The target is an LprI family lysozyme inhibitor protein from Halomonas.

Target sequence: MRSTARALTLSSAFFMTFFMTFAVAGESKTSCDDATTQADMNRCAGQAYQAADRDLNEAYQTLIEPLEGDARQALVTAQRAWIAFRDAECDYTAQGVAGGSAEPMVRHQCLTTLTRERTRTLDEYAHCEEGDLSCSR

Starting minibinder sequence: MSEEKRKEVKEELKEIVEEIQERAEEAGIEVSPSEMMLLIPQEVIEKLDEEKAKEMIRKFKEVAENVDKMSAEEIKEKLAEIVEEIV

Co-folded model of the target and the binder:
Amino acid sequence: MRSTARALTLSSAFFMTFFMTFAVAGESKTSCDDATTQADMNRCAGQAYQAADRDLNEAYQTLIEPLEGDARQALVTAQRAWIAFRDAECDYTAQGVAGGSAEPMVRHQCLTTLTRERTRTLDEYAHCEEGDLSCSR
Amino acid sequence: MSEEKRKEVKEELKEIVEEIQERAEEAGIEVSPSEMMLLIPQEVIEKLDEEKAKEMIRKFKEVAENVDKMSAEEIKEKLAEIVEEIV
């Protein structure tokens, strides 16, 4: 009369083991190191821009957080003007390939270059030395 | 609202902006988190009470849910409209 409790325990363990075998169906993503088609190069240039824009936003938020009053307003105004400049400049830069399959790649490479440069500038503002006349901190 | 609550609201709005970008990328629509976050500067956050903050968060989430039906310009304009209506 003690044999009926053992069968239920084995069934539970068996079901848990089977669920692990369905976790192997991963697909290999096309690496941007291996991008050779124009479609892949366009996608990868877009991804690089998106990462650069997130880094820019992080640098901007770090810089603006301690700012108050006129200095904060000046930075907001400068950043809005710079975003407008970036987008217009890269629209112009891409004119040489307008209507071609490489246009997204060329535009995104331009955007990435300008965005990384601005991020470095904002990082410099956040770490300016005491006595620097351009230091708003 | 308290300073701590205001920080929580800003973080939640930032998370929604990042979700909008992720969903837009999946739909082949390009948006800029840097540009969208400029719609909610600290001056905007400081004008929100708790009711307005909840409404802005809800409306930003609605944009995130409908990104695949919008252009990049429509997304930016809708977010700007939400800010302008609430503040």

All structures and outcomes here are computed predictions rather than measurements, and real binding may differ.

The first design combines the binder mutations E30N and P41D, for a predicted gain. In a binder loop, N30 rests against target G46, giving up the contacts E30 made with target Y49, R107 and H108. In another loop, D41 forms a salt bridge with target R72, where proline offered almost no contact. This charge pairing may contribute, although neither mutation is tested alone. Both are carried forward.

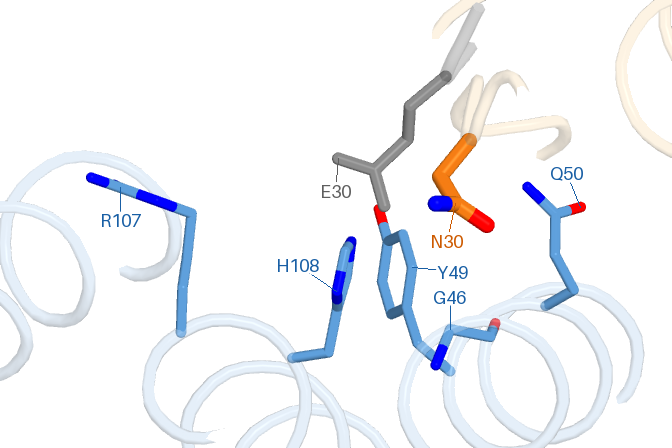
E30N with target G46, Y49, Q50, R107 and H108; in the close-ups, old side chains are gray, new ones orange and target residues blue. Throughout, dashed lines are the polar contacts of just the one model drawn; a bond that most other predictions lack is treated as absent in the text.

Q21Y with N30E leaves the prediction essentially unchanged. Y21, in the binder's first helix, lies against target R54, which glutamine only grazed. E30 trades target G46 for Y49 and H108, while binder P33 loses its packing on target D53. These changes may offset one another, and neither mutation is kept.

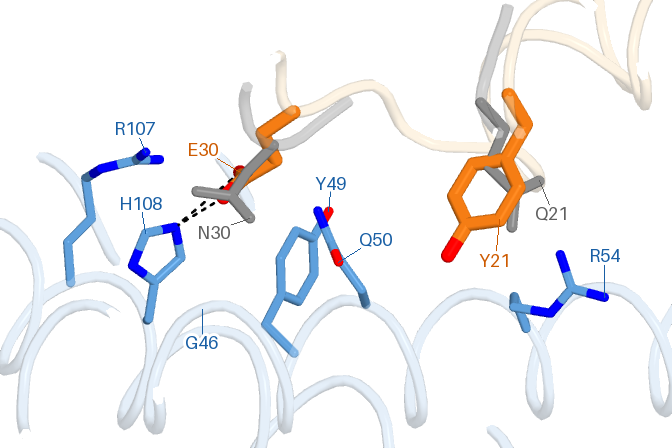
N30E and Q21Y with target G46, Y49, Q50, R54, R107 and H108.

The pair E35R and D41G is computed to be unfavorable. The complex cannot be modelled reliably, so the new contacts are unknown. Arginine might seem to suit nearby target D87, but glycine removes the salt bridge to target R72 and loosens the loop. Either mutation could be responsible.

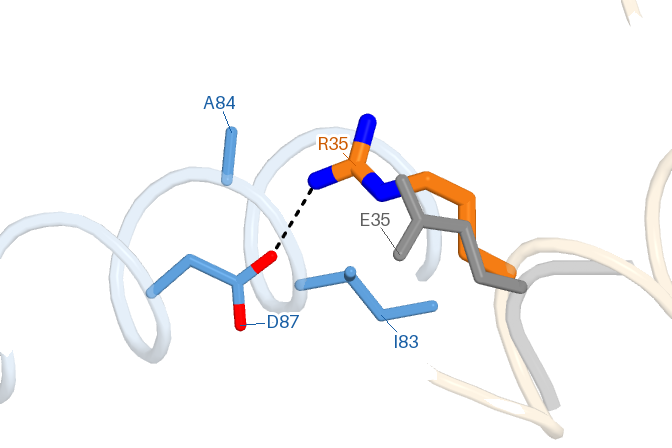
E35R with target I83, A84 and D87.

Q42E has a neutral predicted effect. This position in the binder's third helix only brushes target R72 with either side chain, so the added negative charge finds no steady partner. Q42 stays.

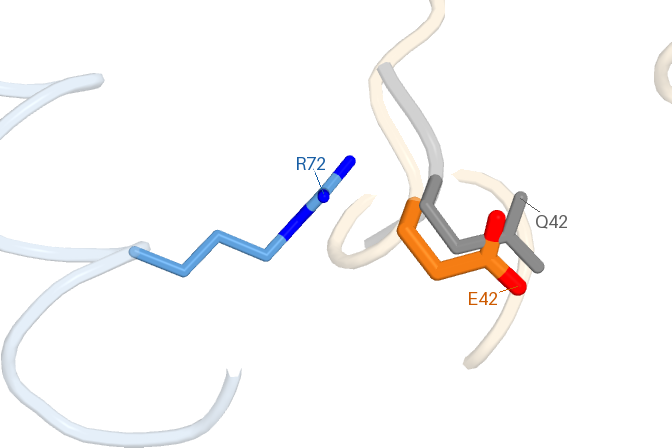
Q42E with target R72.

Together, N30M and V31I give a large predicted loss. Binder N30 sat against target G46, and V31 lay at the edge of target Y49 and Q50. No dependable binding arrangement emerges for the variant. The loop may lack room for larger hydrophobic side chains, but the two effects cannot be separated.

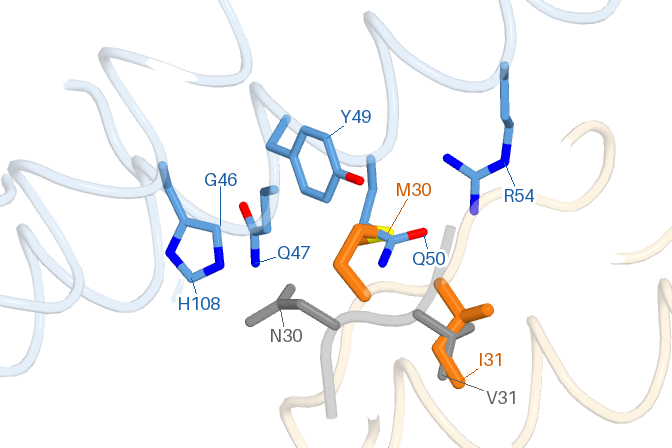
N30M and V31I, laid onto the earlier design's pose, with target G46, Q47, Y49, Q50, R54 and H108.

For N30G alone, the predicted effect is negative. Glycine removes the side chain that met target G46, and the binder's placement becomes uncertain. Since asparagine and glutamate are both accommodated here, the loop probably benefits from a side chain that touches the target or limits its flexibility.

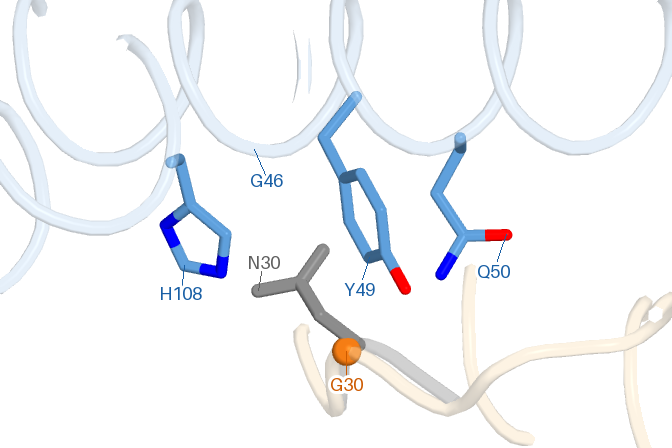
N30G, laid onto the earlier design's pose, with target G46, Y49, Q50 and H108.

S32Y is computed to be strongly unfavorable. Binder S32, just before the second helix, hydrogen-bonds to target D53. Tyrosine also has a hydroxyl, but holds it much farther from the backbone on a bulky ring. The variant has no well-defined binding mode, suggesting that this site needs a short side chain.

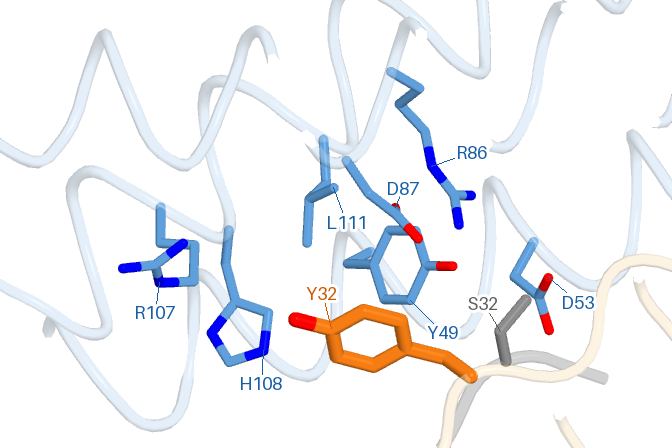
S32Y with target Y49, D53, R86, D87, R107, H108 and L111.

A predicted gain follows from R6Q with E35M. Binder position 6 makes no lasting target contact before or after. In the second helix, M35 keeps the packing of E35 on target I83 without placing a negative charge beside target D87, which is the likelier explanation. Binder E43 also gains a hydrogen bond to target Q73 and a salt bridge with R80. This becomes the best design so far.

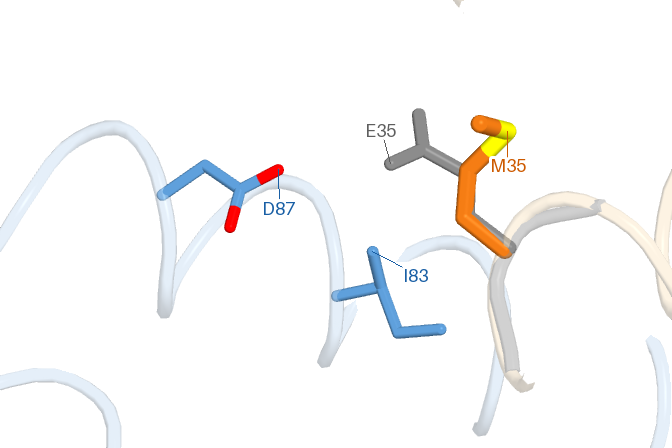
E35M with target I83 and D87.

With A27K and G28N, the predicted effect is positive. Binder position 27, at the end of the first helix, stays clear of the target. N28, in the following loop, packs against target R43 where glycine made no steady contact. The wider interface may account for the gain, and both mutations are retained.

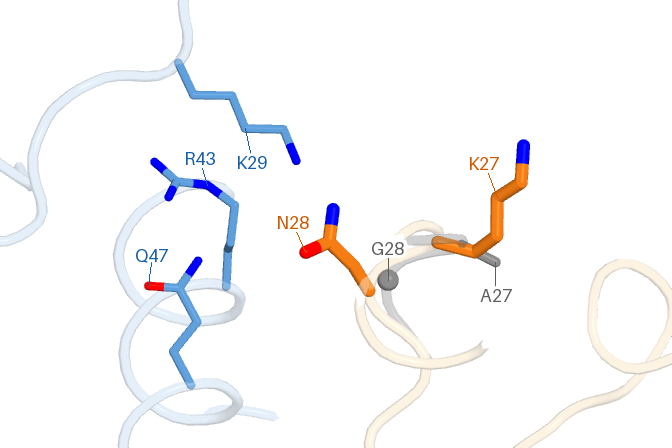
G28N and A27K with target K29, R43 and Q47.

S34T combined with V44Q produces a predicted loss. In the binder's second helix, T34 preserves the serine's hydrogen bonds to target D53 and N57 and adds packing on I83. Q44 loses the valine's faint contact with target R80. Elsewhere, some packing is gained, but hydrogen bonds disappear between binder S32 and target R86 and between binder E43 and target Q73. The interface may have shifted, though which mutation causes this is unclear.

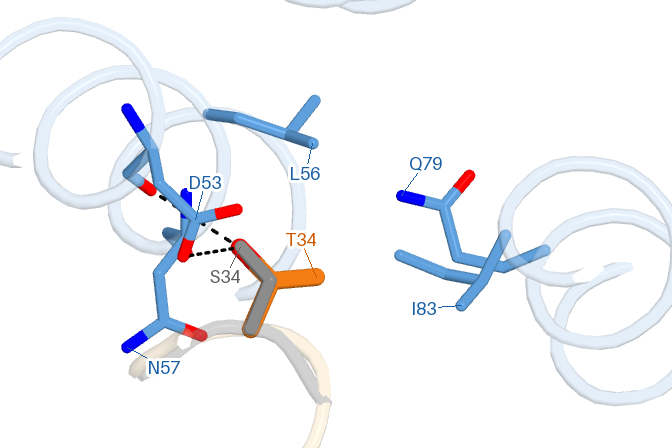
S34T with target D53, L56, N57, Q79 and I83.

The predicted effect of P33S with L38I is strongly negative. Binder P33 packed on target D53, while L38 nestled among target Y60, Q79, R80 and I83. The variant cannot be placed with confidence. Serine offers less nonpolar surface than proline, and isoleucine branches closer to the backbone than leucine, so either could spoil the fit of the second helix.

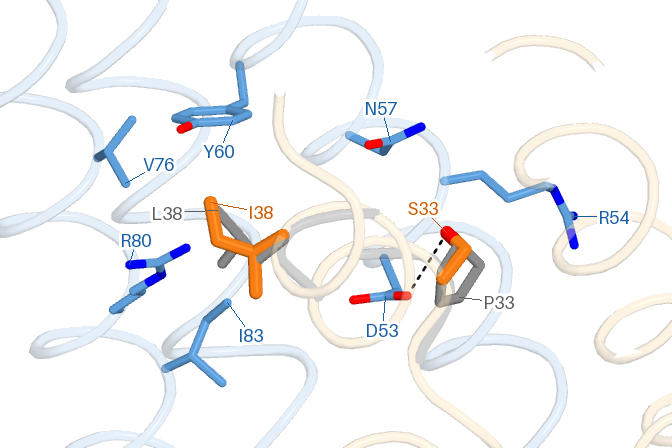
L38I and P33S with target D53, R54, N57, Y60, V76, R80 and I83.

S34E and L38F together are computed to be highly unfavorable. Again, no reliable complex is obtained. Glutamate would put a negative charge where binder S34 hydrogen-bonded to acidic target D53, and phenylalanine may be too large for the leucine's site. Both explanations remain inferences.

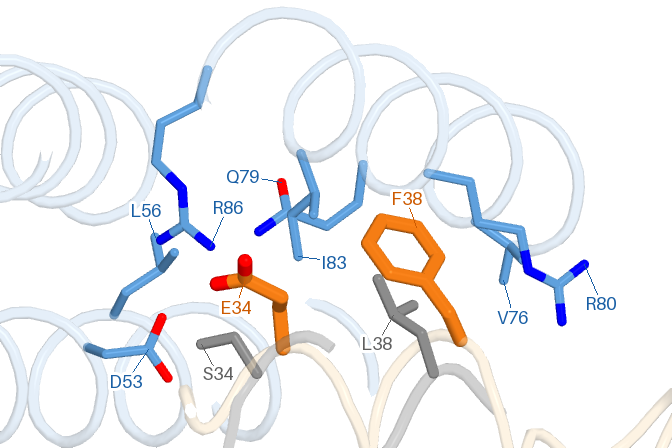
S34E and L38F, laid onto the earlier design's pose, with target D53, L56, V76, Q79, R80, I83 and R86.

V44A brings a large predicted loss. Binder V44, in the third helix, only skims target R80, so its direct contact hardly explains the result. With alanine, however, binder S34 loses its hydrogen bonds to the backbone of target D53 and N57 and its packing on L56. Valine may support the binder's own fold and thereby position the second helix.

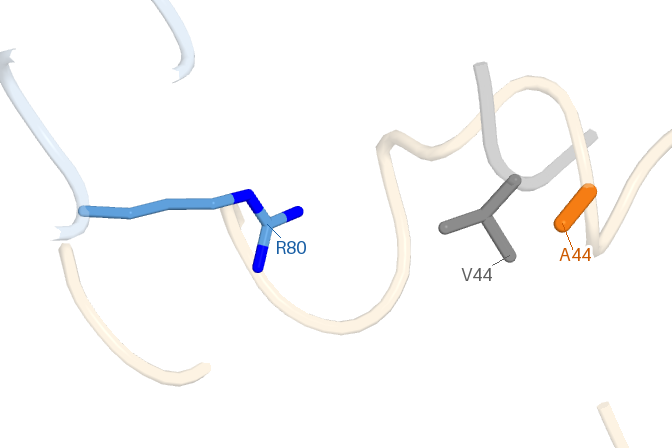
V44A with target R80.

E25R with Q42I is computed to be unfavorable. Binder E25, in the first helix, formed a salt bridge with target R54, whereas R25 sets two positive charges side by side. I42 remains as marginal to target R72 as the glutamine was. Repulsion is thus the more plausible cause, although binder S34 also loses its packing on target L56.

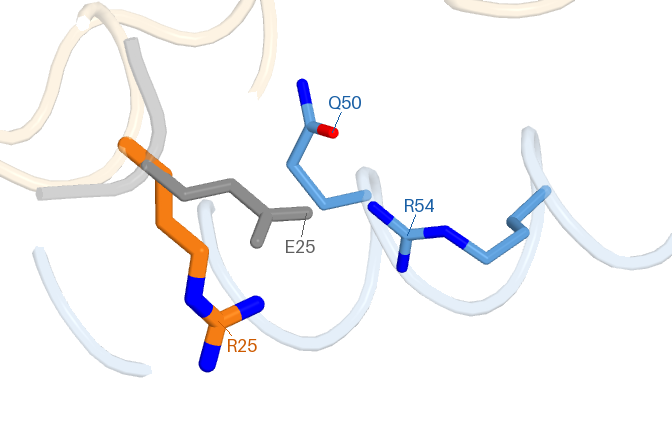
E25R with target Q50 and R54.

Combining V31L and S32N leads to a large predicted loss. Binder V31 lightly touched target Y49 and Q50, and S32 by now hydrogen-bonds to both target D53 and R86. The variant's position on the target is unresolved. As with S32Y, a larger side chain may disrupt the serine's close polar contacts, though the leucine could also contribute.

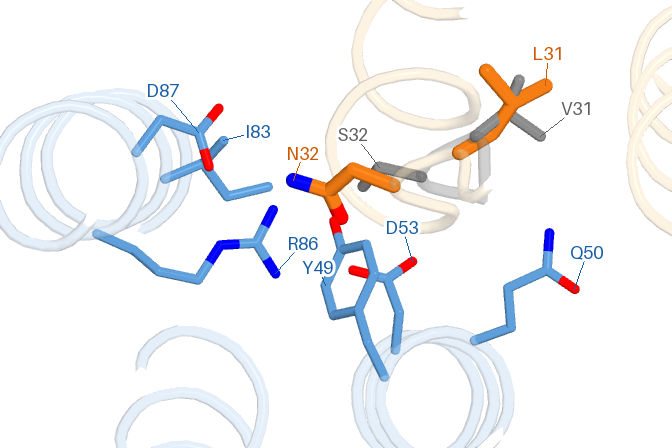
S32N and V31L, laid onto the earlier design's pose, with target Y49, Q50, D53, I83, R86 and D87.

For S34Q, the predicted effect is positive. Binder Q34 gives up the serine's side-chain hydrogen bonds but keeps its backbone bond to target D53. Its longer side chain extends the packing from target L56 to N57, Y60, Q79 and I83, and hydrogen-bonds to N57 and Q79. A neutral amide appears to suit this partly polar pocket, and the earlier loss with the similarly sized glutamate may reflect its charge or the accompanying L38F. This is now the best design so far.

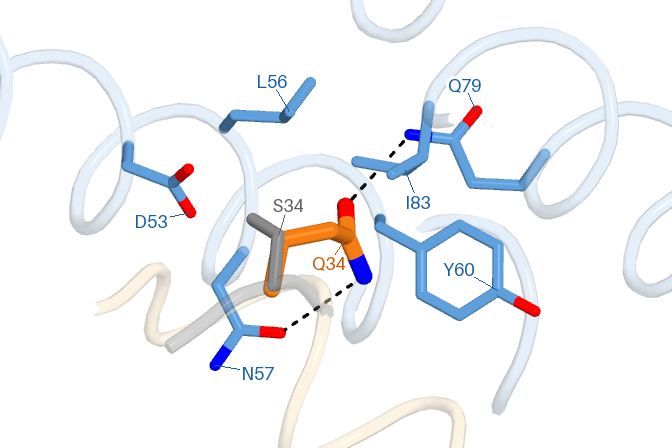
S34Q with target D53, L56, N57, Y60, Q79 and I83.

E25T makes no appreciable difference to the prediction. A hydrogen bond from binder T25 to target R54 replaces the salt bridge. Taken with E25R, this suggests that R54 accepts an acidic or a neutral polar partner more readily than a positive one. E25 remains.

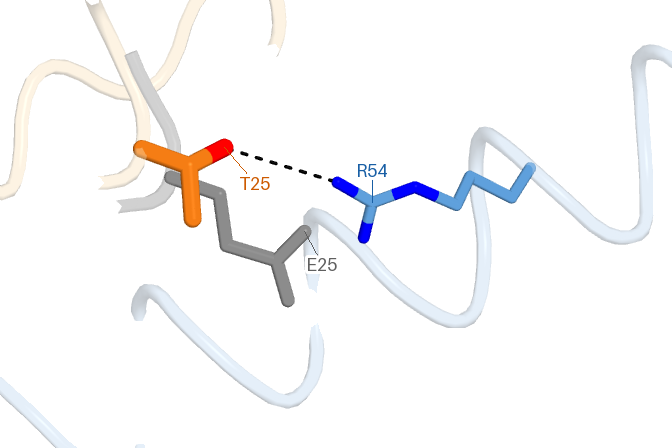
E25T with target R54.

P33L is computed to be favorable. At the start of the binder's second helix, proline packed on target D53 and R54. Leucine packs on target N57 instead, as binder M37 loses that contact. Unlike proline, it has a backbone NH, and its backbone now hydrogen-bonds to target D53, which probably helps anchor the helix. Binder Q21 also regains a hydrogen bond to target Q50. The mutation is carried forward.

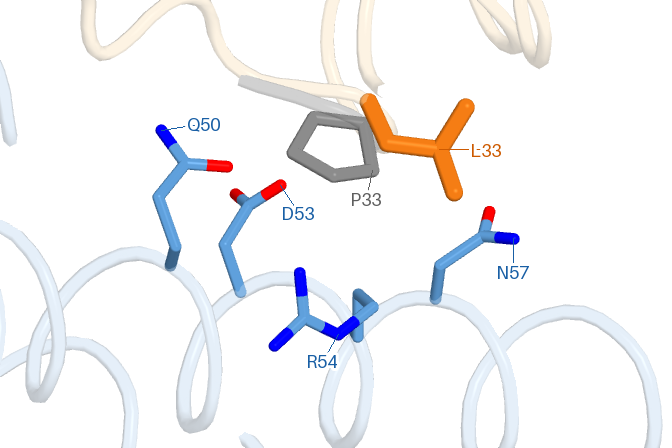
P33L with target Q50, D53, R54 and N57.

V31S results in a large predicted loss. Binder V31 hydrogen-bonds to target Q50 through its backbone, which serine could in principle also do, yet no trustworthy complex is obtained. The contacts do not explain this. Valine's branched, nonpolar side chain may hold the loop in shape, consistent with the losses in the paired designs containing isoleucine or leucine here.

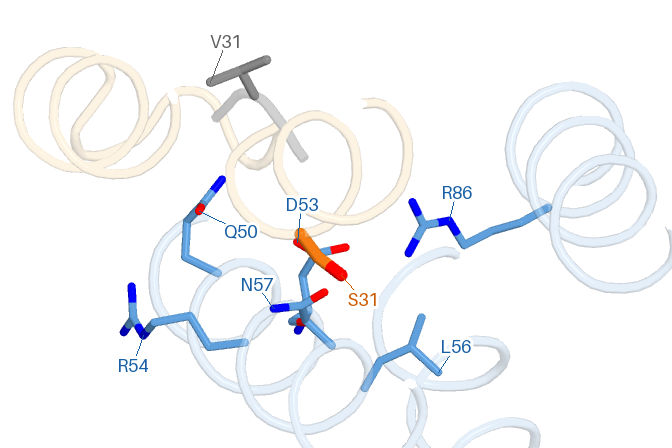
V31S, laid onto the earlier design's pose, with target Q50, D53, R54, L56, N57 and R86.

The best design overall is the one completed by P33L. It carries R6Q, A27K, G28N, E30N, P33L, S34Q, E35M and P41D, has a confidently modelled interface, and shows a large predicted gain over the starting minibinder.

Final sequence: MSEEKQKEVKEELKEIVEEIQERAEEKNINVSLQMMMLLIDQEVIEKLDEEKAKEMIRKFKEVAENVDKMSAEEIKEKLAEIVEEIV

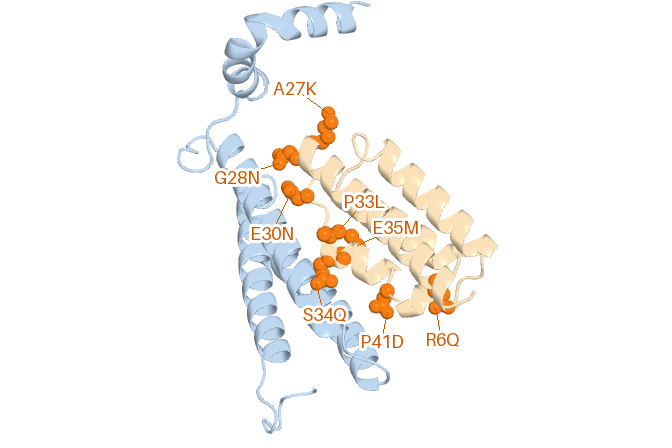
The whole final complex, with the target in pale blue, the binder in pale orange and side chains that differ from the start as orange spheres.

The predictions favor an interface built on binder positions 30 to 38. At its center, target D53 accepts hydrogen bonds from the small S32 side chain and from the backbone of L33 and Q34. Position 34 does best with a long, neutral polar side chain reaching target L56, Y60, Q79 and I83. Leucine at 38 packs against target Y60, Q79 and R80, and asparagine at 30 covers target G46, Y49, Q50 and H108.

Around this core, the favored designs pair acidic binder residues with target arginines: D41 with R72, E43 with R80, and E25 with R54, where threonine serves about as well. They also have N28 against target R43 and an uncharged residue at 35, near target D87. The valines at binder positions 31 and 44 are best preserved despite their sparse side-chain contacts. The predictions disfavor glycine at 30 and bulk at 32 and, less certainly because the mutations came in pairs, a positive charge at 25, a negative charge at 34 and reshaping the leucine at 38.